A tryptophan on a β-strand was the most distinctive residue of the site on the target, an HTH LysR-type domain-containing protein from the Bacteroidota/Chlorobiota group. The starting design was a 68-residue minibinder.

Target sequence: MPSKKNYTLKVRIWIDEDQGPFLGVGRAALLQKIGETGSITNAAKALRMSYRNAWQLVEDMNRRSALPLVEKIHGGAKGSGAVLTKEGARLVKAFATVQEEIRAHARKKISKLFPGQIG

Starting binder sequence: MTIIEALEKAKKEFFENSDVFDLKGSNSNSPRAQKAVEKRKKKGNVEWAKVLSFGKVNIEIWLEKKED

Predicted structure:
Amino acid sequence: MPSKKNYTLKVRIWIDEDQGPFLGVGRAALLQKIGETGSITNAAKALRMSYRNAWQLVEDMNRRSALPLVEKIHGGAKGSGAVLTKEGARLVKAFATVQEEIRAHARKKISKLFPGQIG
Amino acid sequence: MTIIEALEKAKKEFFENSDVFDLKGSNSNSPRAQKAVEKRKKKGNVEWAKVLSFGKVNIEIWLEKKED
């Protein structure tokens, strides 16, 4: 069937805990940027959020996780200094991988239902 | 169950769910997830939206109309 309408399939995953949202696209992006930059300050800047907001999100995730996700590094030579823990790195990778696998599966399925319409 | 285990379980259940794309069918039976879907549908460029919940993991799927 010829069609000029183009749709994009979107997928979003989030994880709730008893106190509300724990991990979603925004918090996963913050963790990933911390891992990439080694700095909560630079990660916040890259995501156009305040340092205070970024710090509060990190503290909330660390408090609500069985193992810490981010560790602060003391020392002026390393700047404001933060690294993902092994658990933080594993969580970021798992979240990104699962989200992409679900997106790819869903896109494949819906493309068969709407041939030629999914971009 | 760890968060990573919950994610992997939700993925497997999602892959096994044959009704995910039933466009006539029901949404998730979670009231909070239903509110998220209703908010998504109120955007003018969304053709279809559904949310599924697998324990603490929520998966929202929607079709957006491409902007010209």

All structures and binding outcomes here were computed, and none came from an assay. The binder's second strand paired with the target strand bearing that tryptophan, W14, while its first helix lay against the target's helical face. Each mutant was compared with the parent sequence, the best design at that point. All substitutions were in the binder.

## Mutant 1: E47K + N58S

The E47K + N58S variant brought no predicted gain or loss. In the second strand, S58 kept the backbone pairing and packing with target W14 but lost asparagine's extra hydrogen bonds to that backbone and to target D16. First-strand position 47 still touched target Y7.

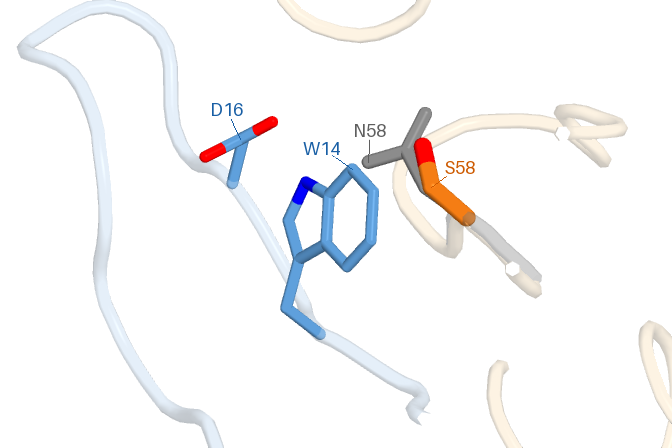
N58S beside target W14 and D16, with the old side chain gray, the new one orange and target residues blue. The close-ups each come from a single predicted structure, whose polar contacts are dashed; the text follows the consensus of the predictions, so the two can differ.

## Mutant 2: V57I + E60G + K65F

V57I + E60G + K65F seemed not to matter for predicted binding. Along the second strand, G60 retained the backbone hydrogen bond to target R12 but left target W14. The larger I57 reached target I15, and F65 added target K5, possibly compensating.

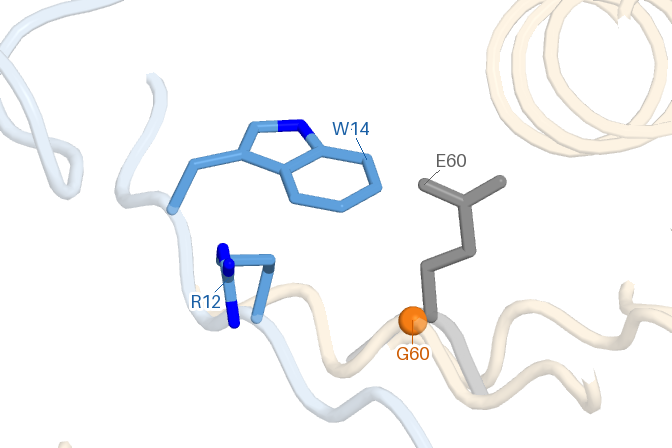
E60G with target R12 and W14.

## Mutant 3: K11E + K56P + I59A

K11E + K56P + I59A weakened the modelled interaction. In the first helix, a salt bridge to target E101 became a meeting of like charges. A59 was too short to fill the space against target I13 and I102, and loop residue P56 lost lysine's contacts with target I15 and E17. Any of these could have contributed.

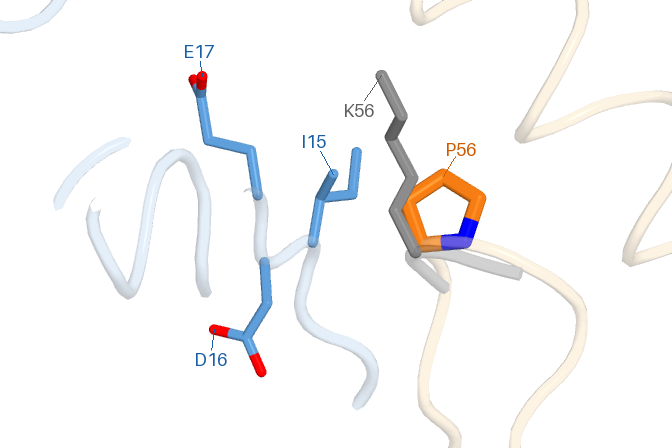
K56P with target I15, D16 and E17.

## Mutant 4: I3P + N58S

The I3P + N58S variant looked like a better binder in the predictions and became the parent sequence. P3 kept target F22 but released L91, and S58 again shed its extra hydrogen bonds. Elsewhere, contacts shifted both ways, with binder L7 gaining target A94 and binder L23 gaining target L113. Proline often suits the start of a helix, but neither substitution was tested alone.

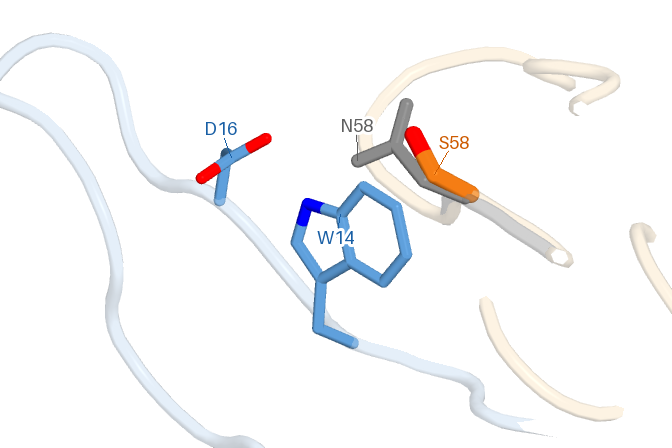
N58S with target W14 and D16.

## Mutant 5: D19K + A36V + E47K

With D19K + A36V + E47K, binding was expected to be neither stronger nor weaker. Loop position 19 stayed clear of the target, and second-helix V36 rested on target W14 as alanine had. K47 added target F114 to its Y7 contact without evident benefit.

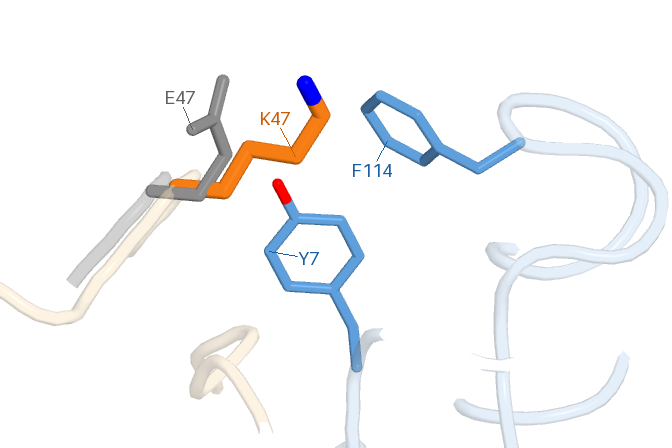
E47K with target Y7 and F114.

## Mutant 6: S26V + K56P

The S26V + K56P variant was dropped as a worse predicted binder. P56 kept the backbone hydrogen bond to target D16 but gave up contact with target I15 and the salt bridge to E17. Loop position 26 made no lasting contact as either residue, so any effect there was probably indirect.

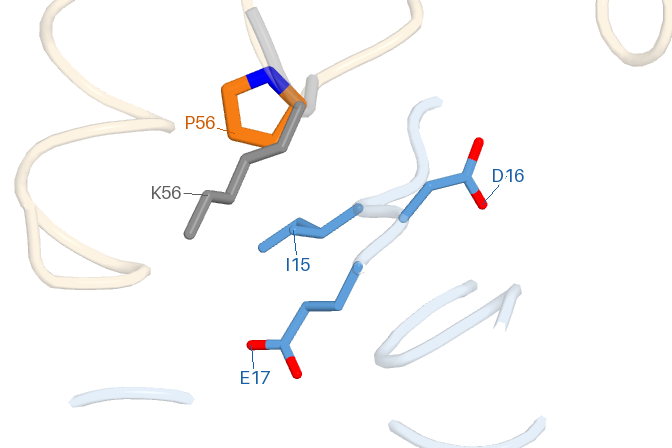
K56P with target I15, D16 and E17.

## Mutant 7: F14M + L23F + V57N

F14M + L23F + V57N appeared to hurt predicted binding severely. In the first helix, M14 kept target I102 but exchanged H105 for I13. Loop residue F23 kept target L113 but exchanged F114 for I110, and polar N57 withdrew from target I15. Disturbing several hydrophobic contacts at once may have caused the decline.

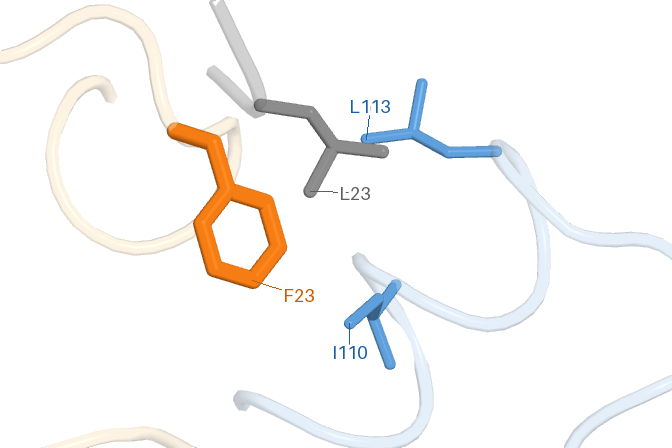
L23F with target I110 and L113, the old binder overlaid on the new pose.

## Mutant 8: E47Q + V57Q + E60S

E47Q + V57Q + E60S greatly weakened the computed interaction. In the parent sequence, E60 now formed a salt bridge with target R12 and lay against both R12 and W14, whereas serine kept only the backbone bond. Q57 placed a polar group by hydrophobic target I15. A new hydrogen bond from Q47 to target Y7 apparently could not offset these changes.

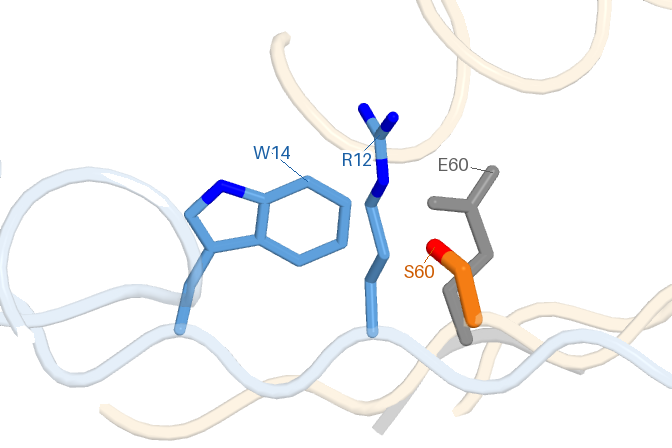
E60S with target R12 and W14.

## Mutant 9: E8K + F54Y

The E8K + F54Y variant looked neither better nor worse in the model. First-helix E8 had only grazed target V98, and neither K8 nor either ring at first-strand position 54 engaged the target consistently. Their peripheral locations probably explained the tolerance.

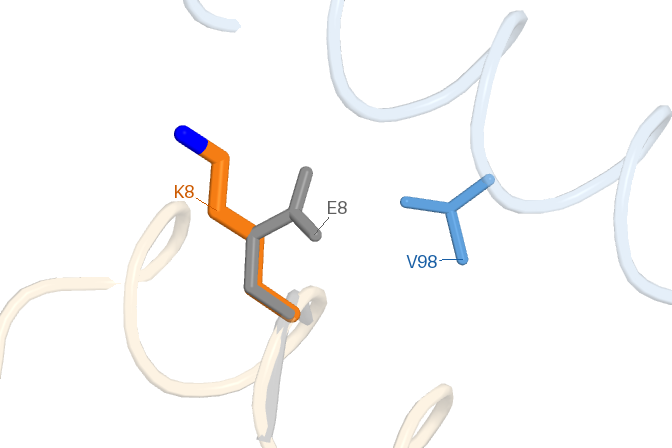
E8K with target V98.

## Mutant 10: P3E + E47K

The predicted effect of P3E + E47K was weaker binding. E3 kept target F22 and reached I15, but brought a carboxylate to that hydrophobic patch and close to target E17, where repulsion was plausible. K47 again touched target Y7 and F114.

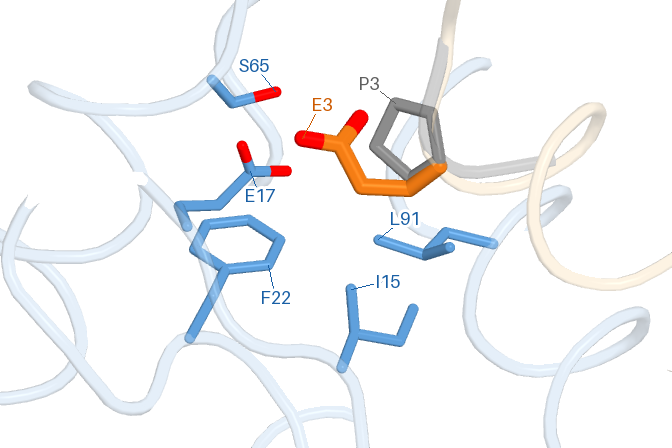
P3E with target I15, E17, F22 and L91.

## Mutant 11: V51P + E60H + E64Y

The V51P + E60H + E64Y variant was set aside, with binding predicted to be worse. H60 stayed on target W14 but lost the salt bridge to R12. P51 lost a marginal contact with target W14 and, lacking an amide hydrogen, may have disturbed the binder's first strand. Y64 preserved the backbone bond to target T8 and the packing against K10.

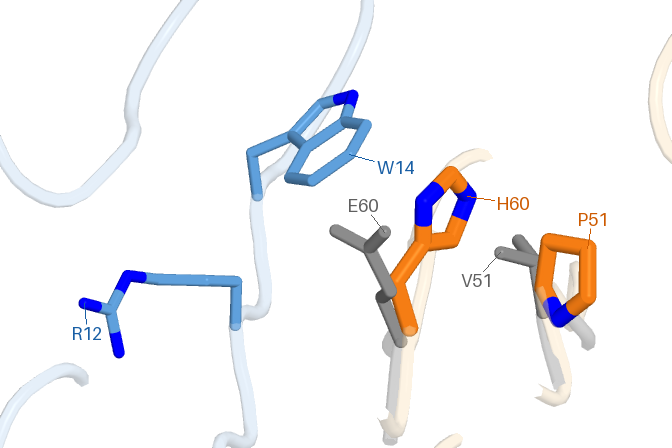
E60H and V51P with target R12 and W14.

## Mutant 12: V57A + E60D

V57A + E60D seemed to impair modelled binding. D60 retained the charge and the contact with target W14, but no longer bridged to target R12, suggesting that side-chain length mattered. The small A57 also fell away from target I15.

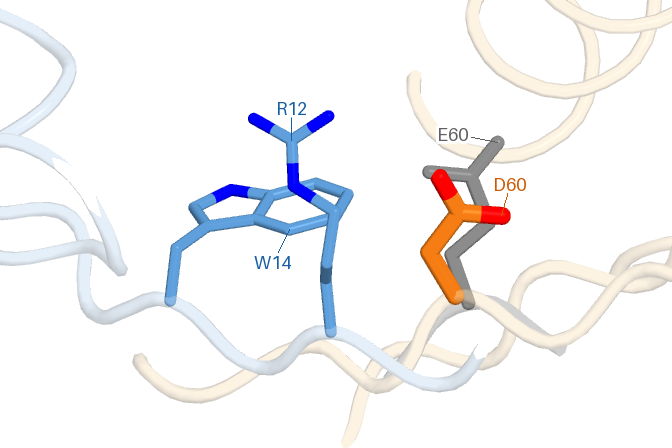
E60D with target R12 and W14.

## Mutant 13: L7I + E8D + V51T

L7I + E8D + V51T left the predicted interaction essentially unchanged. First-helix I7 lost target A94 but remained against I15, F95 and V98, so either aliphatic shape seemed to fit. Positions 8 and 51 stayed at the fringe.

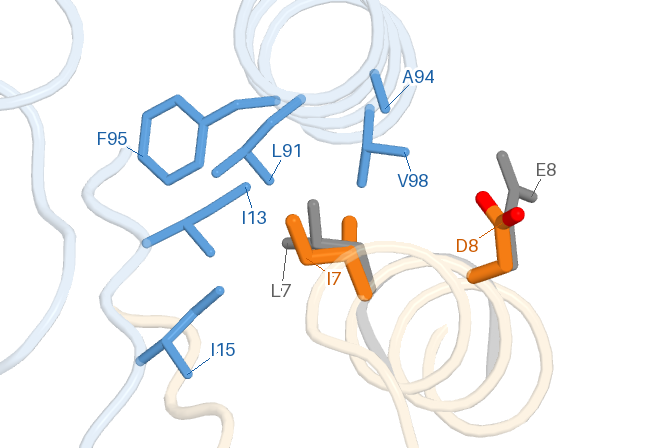
L7I and E8D with target I15, A94, F95 and V98.

## Mutant 14: S58N + W62Y

The S58N + W62Y variant looked comparable to the parent sequence in computed binding. N58 restored the extra hydrogen bonds to target W14 and D16. Its strand neighbor Y62 kept target K10, but the smaller ring lost V11 and R12. The effects may have cancelled, or both may have been minor.

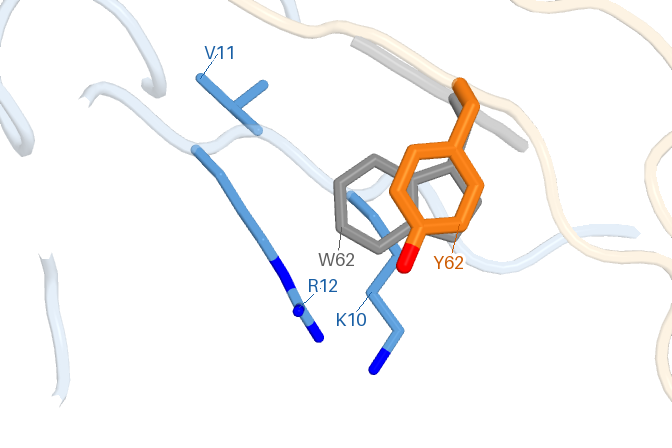
W62Y with target K10, V11 and R12.

## Mutant 15: A36V + F54Y + K56P

A36V + F54Y + K56P was predicted to strengthen binding and became the parent sequence. V36 lay on target W14, while Y54 stayed off the interface. P56 again lost the salt bridge to target E17 and kept the backbone bond to D16, but here it also held target I15, unlike in mutants 3 and 6. That fit may have helped, although the contacts did not clearly explain the gain, and no substitution was isolated.

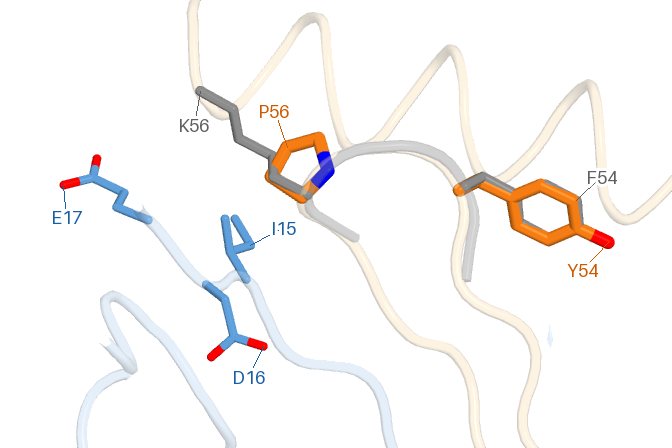
K56P and F54Y with target I15, D16 and E17.

## Mutant 16: N27S + E47K

The N27S + E47K variant was rejected for weaker predicted binding. Loop position 27 remained away from the target, and K47 touched target Y7 as glutamate had. Binder K66 lost target K5 while other contacts formed, leaving no clear explanation.

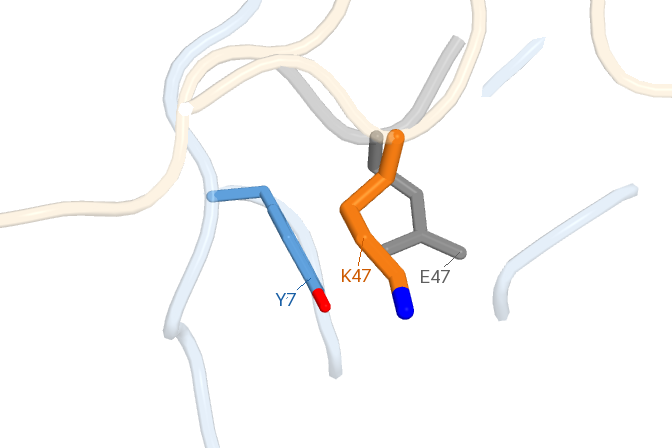
E47K with target Y7.

## Final design and requirements of the target

Mutant 15 was the best design overall, carrying I3P + A36V + F54Y + K56P + N58S. It was predicted to bind far better than the starting design, with a confidently modelled interface.

Final binder sequence: MTPIEALEKAKKEFFENSDVFDLKGSNSNSPRAQKVVEKRKKKGNVEWAKVLSYGPVSIEIWLEKKED

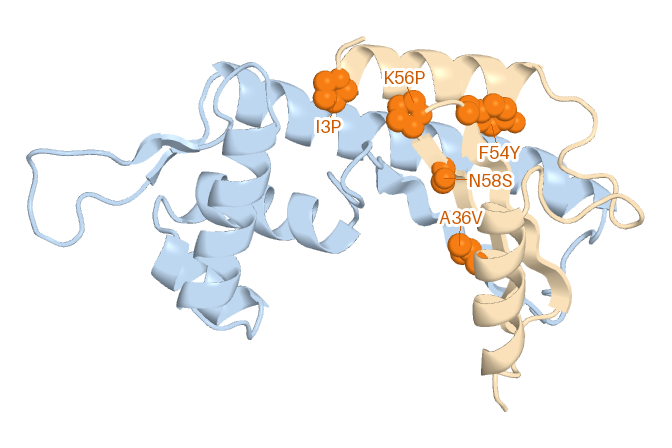
The final complex, with the target pale blue, the binder pale orange and side chains differing from the start as orange spheres.

The favored designs paired their backbone with target N6, T8, K10, R12, W14 and D16, and covered the adjacent surface with hydrophobic side chains. Aliphatic binder residues I4, L7 (or isoleucine) and I59 lay across target I13, I15 and the helical face from L91 to I102. Binder F14 and F15 covered target I102 and H105, while F21, L23 and L63 extended the contact toward target F114.

The predictions favored lysine at binder position 11, opposite target E101, and glutamate at 60, opposite target R12, although glycine at 60 was tolerated in a background lacking that salt bridge. They also favored proline at 3 and valine or isoleucine at 57. Position 36 accepted a small nonpolar residue against target W14, and 58 accepted serine or asparagine. Proline at 56 appeared useful only in context, where it still touched target I15.

The predictions disfavored mutants with acidic residues at binder positions 3 or 11, alanine at 59, a polar or very small residue at 57, serine, histidine or aspartate at 60, or proline at 51. Because substitutions were always made in groups, each of these preferences remained an inference.